# A minibinder for a bacteriophage CI repressor

The target is a bacteriophage CI repressor from Alphaproteobacteria, possibly just one domain of it. Its site is a largely helical surface near the C-terminus, mixing aromatic, methionine and charged side chains.

Target sequence: MTVDEQKNTEWGLPSRLTFIKGDESTRSFANRIGVKDSSLRSVLKGTRPSIDFVIAVAEGANVSLEWLATGAGRPYGNKPEEKAPKHINRELFDMIAECVERVHSELKVQLSAGGVSATVIDYHDMVFEMASMDAPIEEYASLMPWVEYMVRKEAEYHLLCQQSKD

Starting binder, 72 residues: ESLLQRVLDEYPDFLVAFFDSVDDDDDDEEFDALFARAAAALGDVSDETLELIRRINRVFVRNRRRIRRRLR

Predicted complex (target, then binder):
Amino acid sequence: MTVDEQKNTEWGLPSRLTFIKGDESTRSFANRIGVKDSSLRSVLKGTRPSIDFVIAVAEGANVSLEWLATGAGRPYGNKPEEKAPKHINRELFDMIAECVERVHSELKVQLSAGGVSATVIDYHDMVFEMASMDAPIEEYASLMPWVEYMVRKEAEYHLLCQQSKD
Amino acid sequence: ESLLQRVLDEYPDFLVAFFDSVDDDDDDEEFDALFARAAAALGDVSDETLELIRRINRVFVRNRRRIRRRLR
Repeated sequence: MTVDEQKNTEWGLPSRLTFIKGDESTRSFANRIGVKDSSLRSVLKGTRPSIDFVIAVAEGANVSLEWLATGAGRPYGNKPEEKAPKHINRELFDMIAECVERVHSELKVQLSAGGVSATVIDYHDMVFEMASMDAPIEEYASLMPWVEYMVRKEAEYHLLCQQSKD
Repeated sequence: ESLLQRVLDEYPDFLVAFFDSVDDDDDDEEFDALFARAAAALGDVSDETLELIRRINRVFVRNRRRIRRRLR
């Protein structure tokens, strides 16, 4: 299997549509989100869609229009979150960033700078969710062995997924 | 020392084992059923402690899902 064949299925609008459709049949998915089955099948084959089609898919599947159209951002970034606004603790962020970079270096995991930053933010948010918002910084620091455990497990999982693709 | 810290220190083997047993595709109802069965192995644990163990594992699983979806 060539890199070009893999990229064709993983990039662009047909790949993003396949991602949000999952294992649902094409007819069922089209009906659920309110688009014509024939239009959906044509776009999955590579036909350039109308802007109205892209908007209808984004609205019907509740995904970001920007992500669907361009691949930028996240597909499910528009969920209402009624939780308190998130704050960045710089010391915690730096501890997690050091941990992620060290573990990835040890295991030879390569992510883009954006991928590393997003991962560090996810773990920072996890720590905030576990500890109270008013917990002392020492409690956040005491969670670092658990953060490192998870960072290592996920880096190892990433490598296994890489091997199975090859 | 907070309750969170005590639970993390006292139940590390359960937390790890349960976290590893949860399928990323399990919904909240499946998670709760699996947790109830696994928690029986903890013996006589207060309801407060049990709820914190459950919350910790739920946070861990949700974070793992987020990371794996992005790093695909």

Every structure and binding outcome here comes from computation, not experiment. Each mutant is built on, and compared with, the best design so far. The residues replaced are always the binder's, and the residues they touch are the target's.

## Helix 4 and its neighbors

Q: Val59 packs against Met126, Glu129 and Met130, while Arg70 touches Ala118, hydrogen-bonds to Thr119 and forms a salt bridge with Asp122. What happens with tyrosine in place of Val59 and leucine in place of Arg70?

A: The pair is predicted to be strongly deleterious, and no reliable pose emerges. Leucine cannot form the salt bridge and tyrosine may be too bulky, but their effects cannot be separated.

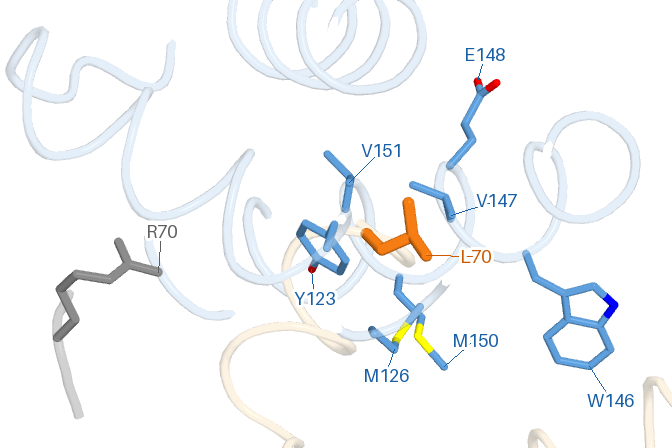
Leucine in place of Arg70, overlaid on the earlier pose, with the old side chain gray, the new one orange and target residues, including Tyr123, Met126 and Trp146, blue. In every panel, a dashed line is a polar contact in that particular model; the text counts only contacts that most of the models share.

Q: What about arginine in place of Leu8, which lies against Leu143 and Trp146, with valine in place of Ile67, which meets Asp122 and Tyr123?

A: This mutant is predicted to bind more weakly. Arg8 keeps Trp146 and hydrogen-bonds to Ser142 but leaves Leu143; Val67 adds Glu154. A charge may suit the nonpolar patch poorly.

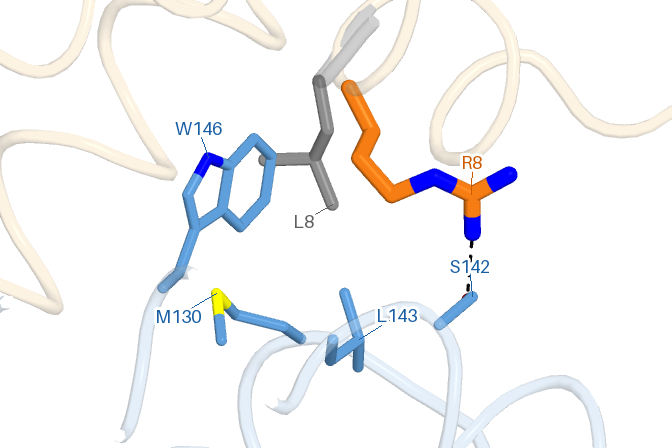
Arginine in place of Leu8, beside Ser142, Leu143 and Trp146.

Q: Leu15 rests on Trp146, and Arg72 only grazes Lys165. How does tyrosine in place of Leu15 fare with histidine in place of Arg72?

A: The prediction is deleterious. Both keep their partners, though the binder's Val16 loses Trp146 and its Arg66 loses a salt bridge to Asp122. The contacts offer no clear cause.

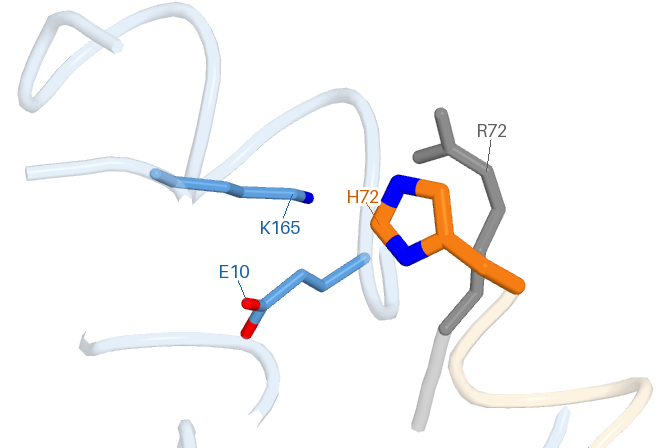
Histidine in place of Arg72, with Glu10 and Lys165.

Q: Ile56 brushes Met130, while Arg68 lies against Tyr157 and forms a salt bridge with Glu154. What follows from phenylalanine in place of Ile56 and leucine in place of Arg68?

A: Predicted binding is much weaker. Phe56 packs against Met130 and Trp146, but the binder's Phe60 loses Met130, and Leu68 keeps only Tyr157. The missing charge pair is a plausible cost.

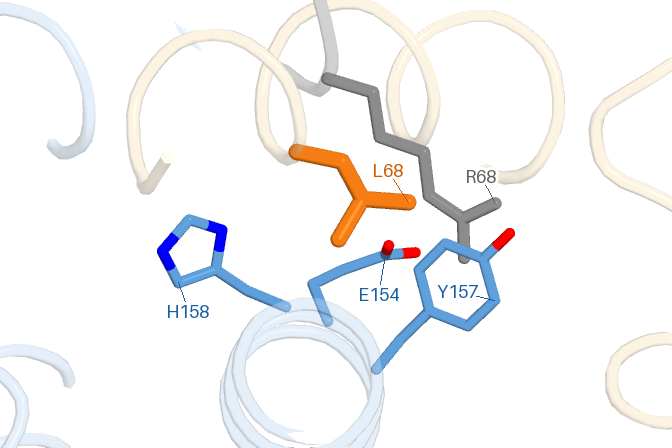
Leucine in place of Arg68, near Glu154, Tyr157 and His158.

Q: Ile67 meets Asp122 and Tyr123, and Arg70 pairs with that aspartate. What about leucine in place of Ile67 and valine in place of Arg70?

A: The mutations are predicted to be highly deleterious. Leu67 keeps both partners, but Val70 has no lasting contact and the pose shifts. Arginine's reach and charge may help anchor this end of the helix.

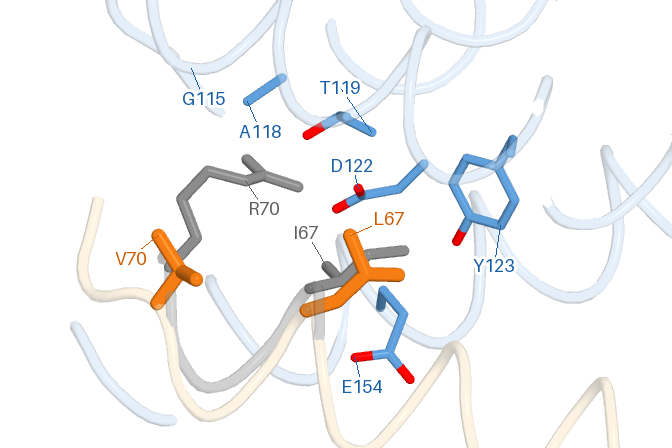
Leucine in place of Ile67 and valine in place of Arg70, near Thr119, Asp122 and Tyr123.

Q: Suppose we combine tyrosine in place of Leu15, on Trp146, with threonine in place of Arg68, on Glu154 and Tyr157?

A: The mutant is predicted to bind far more weakly, and its pose cannot be trusted. Tyr15 did less harm in its earlier pairing, which casts suspicion on the loss of Arg68.

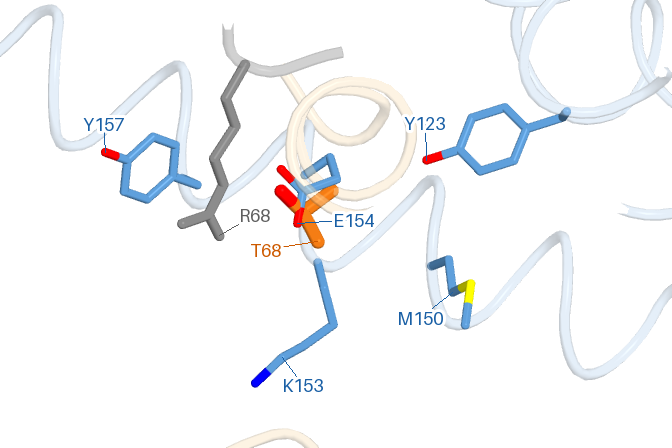
Threonine in place of Arg68, overlaid on the earlier pose near Lys153, Glu154 and Tyr157.

## Around the target's methionines and Trp146

Q: Leu4 touches Met130, Ala131 and Leu143, and Phe60 sits among Met126, Met130, Trp146 and Met150. What does tyrosine in place of both Leu4 and Phe60 do?

A: It is predicted to be deleterious. The pose shifts, and Tyr4 trades Ala131 for Ser142. Tyr60 hydrogen-bonds to Glu154 and keeps only Met150 of its old partners, so its hydroxyl may draw the ring out of the nonpolar cluster.

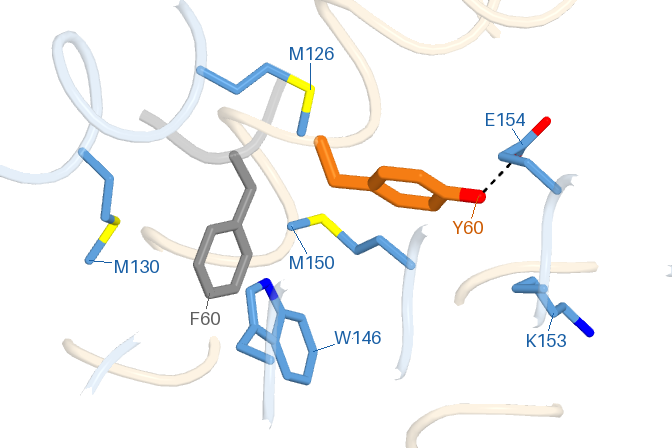
Tyrosine in place of Phe60, with Met126, Met130, Trp146, Met150 and Glu154.

Q: Leu4 and Leu8 share Leu143, and also touch Met130 and Trp146 respectively. What about isoleucine in place of Leu4 and glutamine in place of Leu8?

A: Weaker binding is predicted. Ile4 loses Ala131, while Gln8 keeps its partners and hydrogen-bonds to the Ser142 backbone. That bond may not repay the cost of putting an amide against nonpolar surface.

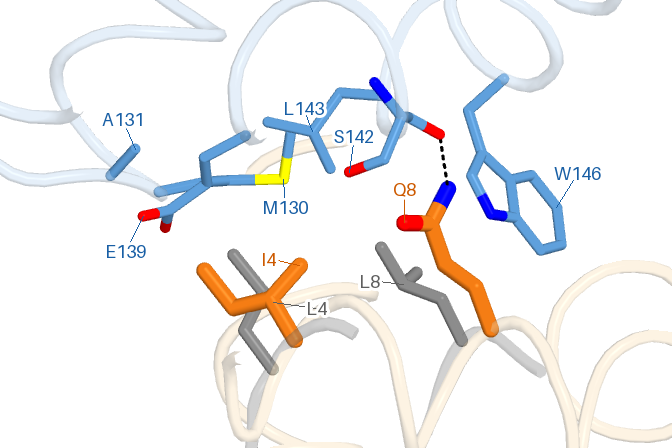
Isoleucine in place of Leu4 and glutamine in place of Leu8, near Met130, Ser142, Leu143 and Trp146.

Q: Val16 touches Trp146 and Tyr149, and Asn63 touches Tyr123 and Met126. What happens with alanine in place of Val16 and threonine in place of Asn63?

A: The pair is predicted to be beneficial, and this mutant becomes the best design so far. Ala16 keeps both aromatic partners, and Thr63 adds Asp122 and Met150. Threonine's methyl group may suit the methionines better than an amide, though either mutation could be responsible. Both carry forward, and some surrounding contacts rearrange.

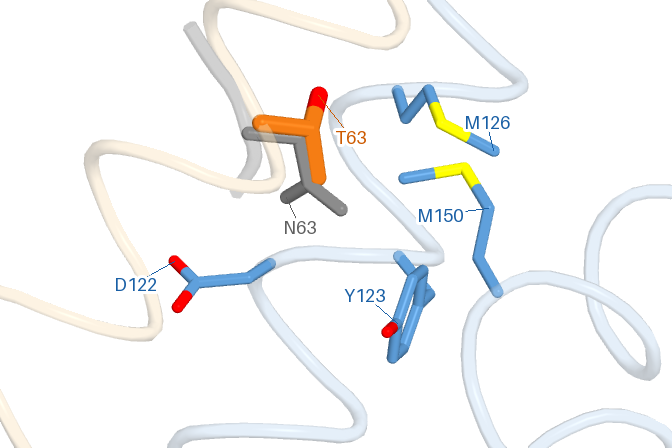
Threonine in place of Asn63, among Asp122, Tyr123, Met126 and Met150.

## The flanks of the site

Q: Phe19 now packs against Tyr149 and Met150, and Ile67 against Asp122 and Tyr123. How do isoleucine in place of Phe19 and phenylalanine in place of Ile67 fare?

A: Together they are predicted to be severely deleterious. Ile19 has no stable contact, and Phe67 moves to Thr119 and Glu154. One side chain may be too short and the other too large.

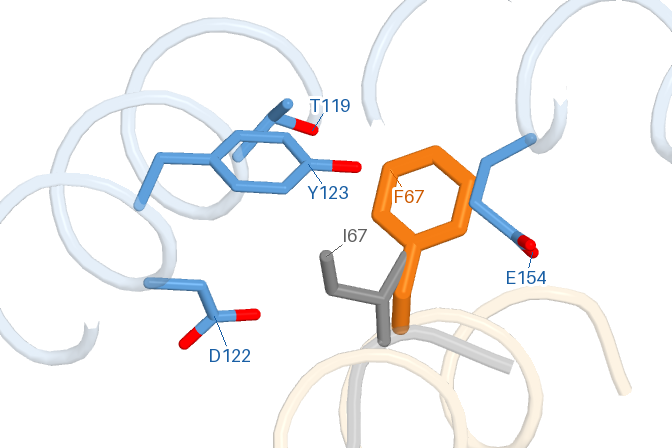
Phenylalanine in place of Ile67, near Thr119, Asp122, Tyr123 and Glu154.

Q: Gln5 rests on Ser142, and Ile56 now packs against Met130. What about arginine in place of Gln5 and valine in place of Ile56?

A: Binding is predicted to weaken. Arg5 only skims Glu138, Glu139 and Ser142, forming no salt bridge, and the shorter Val56 hardly reaches Met130. Looser packing is a likely cause.

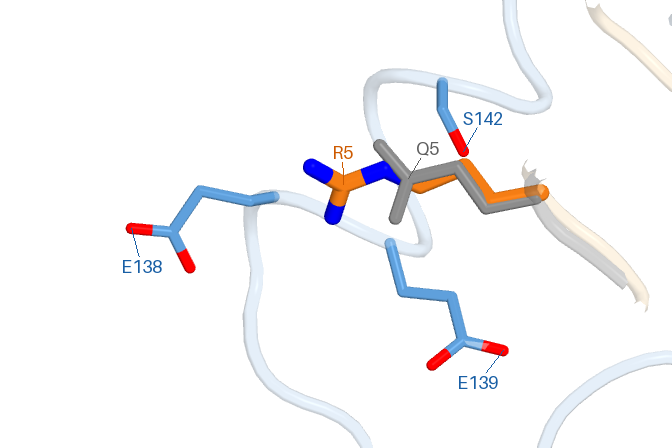
Arginine in place of Gln5, near Glu138, Glu139 and Ser142, with the old binder overlaid on the new pose.

Q: Arg55 grazes Glu129, and Arg64 lies against Glu154. What follows from glutamate in place of Arg55 and glutamine in place of Arg64?

A: The change is predicted to be neutral and is not kept. Glu55 makes no steady contact, while Gln64 hydrogen-bonds to Glu154. Neither arginine had a salt bridge to lose, which may explain the tolerance.

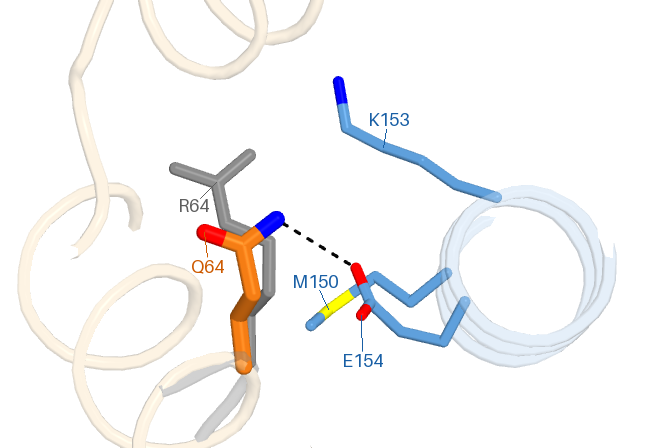
Glutamine in place of Arg64, near Met150, Lys153 and Glu154, with the old binder overlaid on the new pose.

Q: Ala16 touches Trp146 and Tyr149, and Arg68 touches Glu154 and Tyr157. What about phenylalanine in place of Ala16 and leucine in place of Arg68?

A: The predicted effect is strongly deleterious. Phe16 finds no new partner, and Leu68 again loses Glu154. Large losses recur whenever Arg68 is replaced, suggesting that its salt bridge matters.

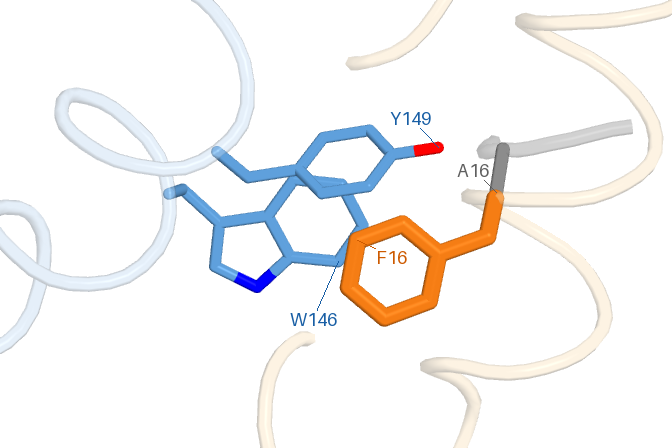
Phenylalanine in place of Ala16, beside Trp146 and Tyr149.

Q: Leu8 covers Leu143 and Trp146, and Ala16 meets Trp146 and Tyr149. What happens with asparagine in place of Leu8 and valine in place of Ala16?

A: This mutant is predicted to bind more weakly. Val16 keeps the same partners. Asn8 hydrogen-bonds to Trp146 and the Ser142 backbone but leaves Leu143. As with arginine and glutamine here, polar bonds seem a poor substitute for leucine.

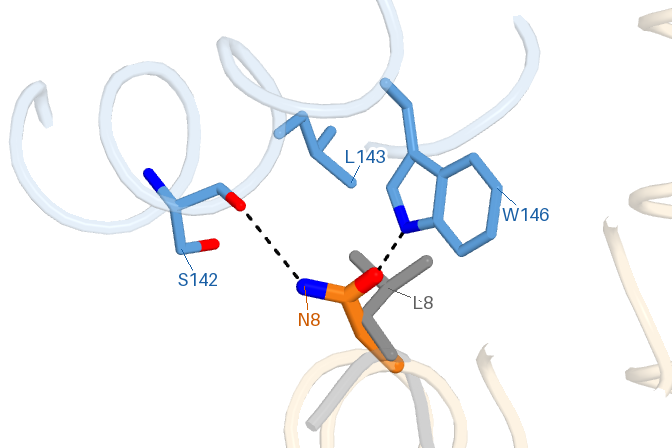
Asparagine in place of Leu8, near Ser142, Leu143 and Trp146.

Q: Asp20 hydrogen-bonds to Tyr149 and pairs with Lys153, while Arg70 touches Ala118 and pairs with Asp122. What about arginine in place of Asp20 and threonine in place of Arg70?

A: They are predicted to be deleterious. Arg20 keeps the hydrogen bond but brings a like charge toward Lys153, and Thr70 scarcely reaches its partners. The binder's Arg66 takes over the bridge to Asp122, perhaps softening the loss.

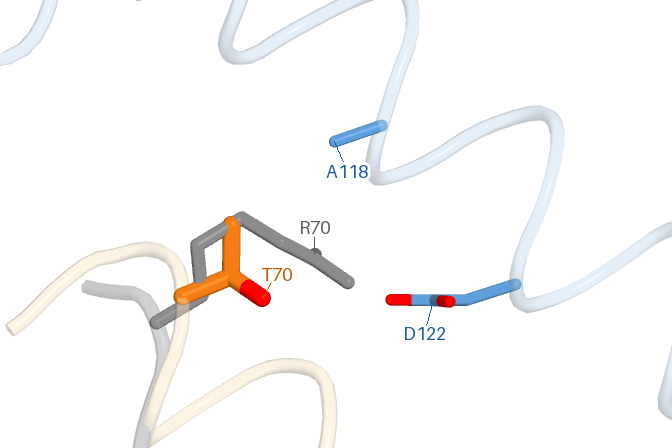
Threonine in place of Arg70, near Ala118 and Asp122, with the old binder overlaid on the new pose.

## The Met130 patch and the face of helix 4

Q: Leu4 now touches Met130, Ala131 and Glu139, and Phe60 lies among the methionines and Trp146. How do arginine in place of Leu4 and isoleucine in place of Phe60 fare?

A: Much weaker binding is predicted. Arg4 keeps only Met130, hydrogen-bonding to its backbone, and Ile60 keeps only Met150. The binder's Ile56 and Val59 also lose Met130, suggesting that the nonpolar center loosens.

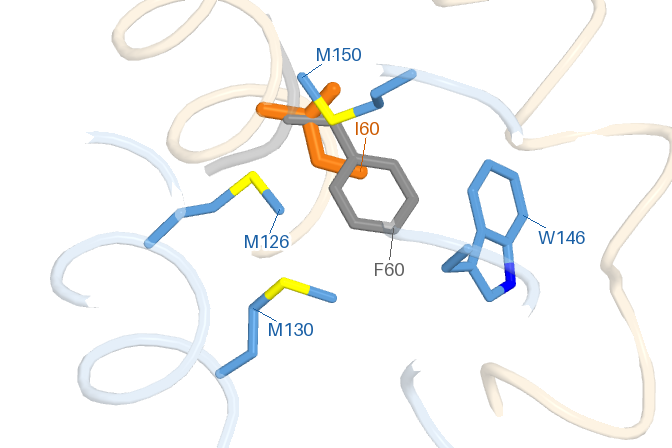
Isoleucine in place of Phe60, with Met126, Met130, Trp146 and Met150.

Q: Arg64 touches Glu154, and Ile67 touches Asp122 and Tyr123. What about methionine in place of Arg64 and tyrosine in place of Ile67?

A: The pair is predicted to be deleterious. Met64 stays on Glu154. Tyr67 leaves Asp122, packs against Thr119, Tyr123, Val151 and Glu154, and hydrogen-bonds to His104. These richer contacts do not explain the outcome.

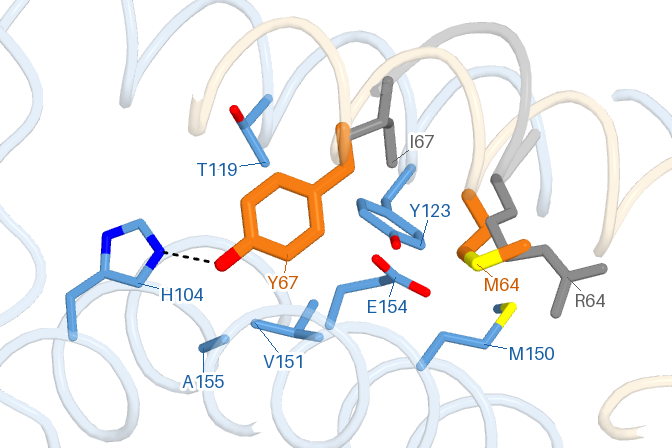
Tyrosine in place of Ile67 and methionine in place of Arg64, near His104, Tyr123, Val151 and Glu154.

Q: Leu4 and Phe60 both pack against Met130. What happens with proline in place of Leu4 and methionine in place of Phe60?

A: The mutant is predicted to bind less tightly. Pro4 only brushes Met130, and Met60 loses Met126 while keeping its other partners. Both probably fill their spaces less well.

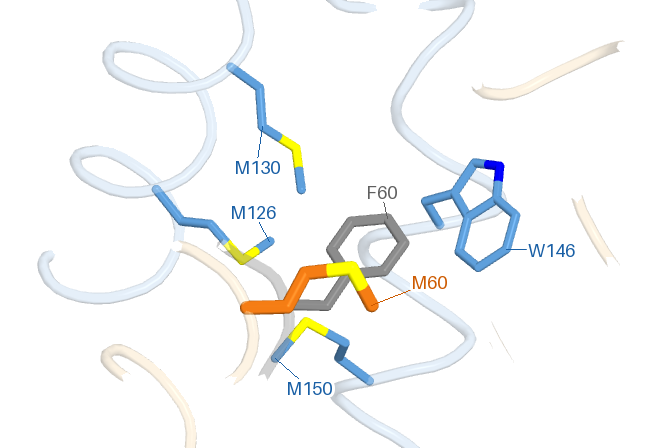
Methionine in place of Phe60, among Met126, Met130, Trp146 and Met150.

Q: Asp20 bonds to Tyr149 and Lys153, and Val59 touches Met126, Glu129 and Met130. What about glutamate in place of Asp20 and isoleucine in place of Val59?

A: This mutant is predicted to bind more tightly, and both mutations are kept. Glu20 retains the Tyr149 hydrogen bond without the salt bridge, Ile59 keeps valine's partners, and the binder's Gln5 hydrogen-bonds to Ser142 again. Isoleucine's extra carbon may improve packing, but neither mutation is tested alone.

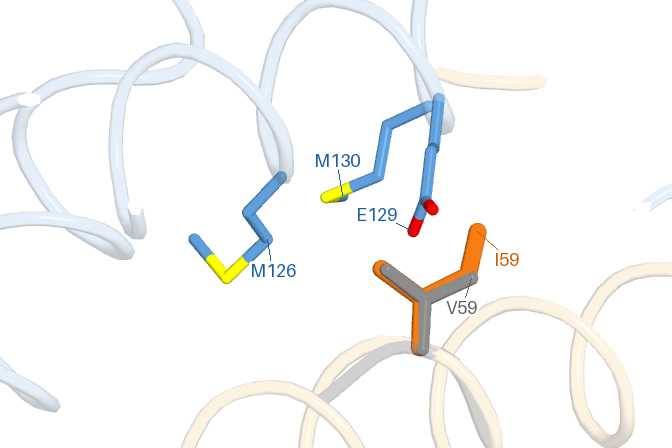
Isoleucine in place of Val59, against Met126, Glu129 and Met130, with the old binder overlaid on the new pose.

## The whole interface

The best design overall carries Ala16, Glu20, Ile59 and Thr63. It is predicted to bind far more tightly than the starting binder, with a confidently modelled interface.

Final sequence: ESLLQRVLDEYPDFLAAFFESVDDDDDDEEFDALFARAAAALGDVSDETLELIRRINRIFVRTRRRIRRRLR

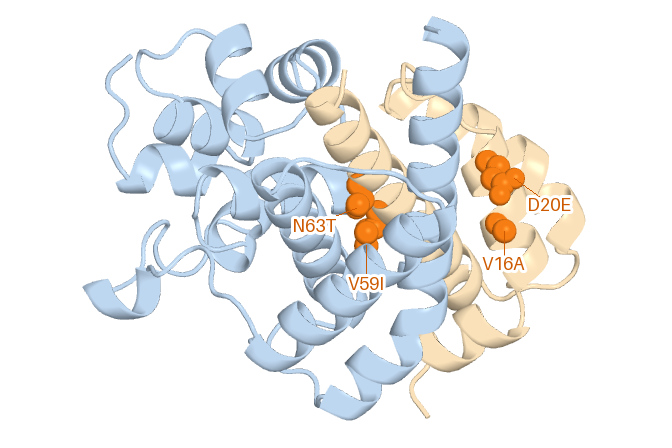
The final complex, with the target pale blue, the binder pale orange and side chains that differ from the start as orange spheres.

Because the mutations come in pairs, preferences at single positions are inferences. The predictions favor nonpolar cover for the target's Met126, Met130, Leu143, Trp146 and Met150, supplied by the binder's Phe60, Ile59, Phe19 and leucines at 4, 8 and 15. They also favor a small residue at binder position 16, threonine at 63 and isoleucine at 67.

At the edges, the favored binder has Arg68 paired with the target's Glu154, Arg70 paired with Asp122, and Glu20 hydrogen-bonded to Tyr149. Its Arg55 and Arg64 appear more negotiable. The predictions argue against replacing Arg68 or Arg70 with short uncharged residues, making position 8 polar, exchanging Phe60, or adding aromatic bulk at 15, 16, 56, 59 or 67.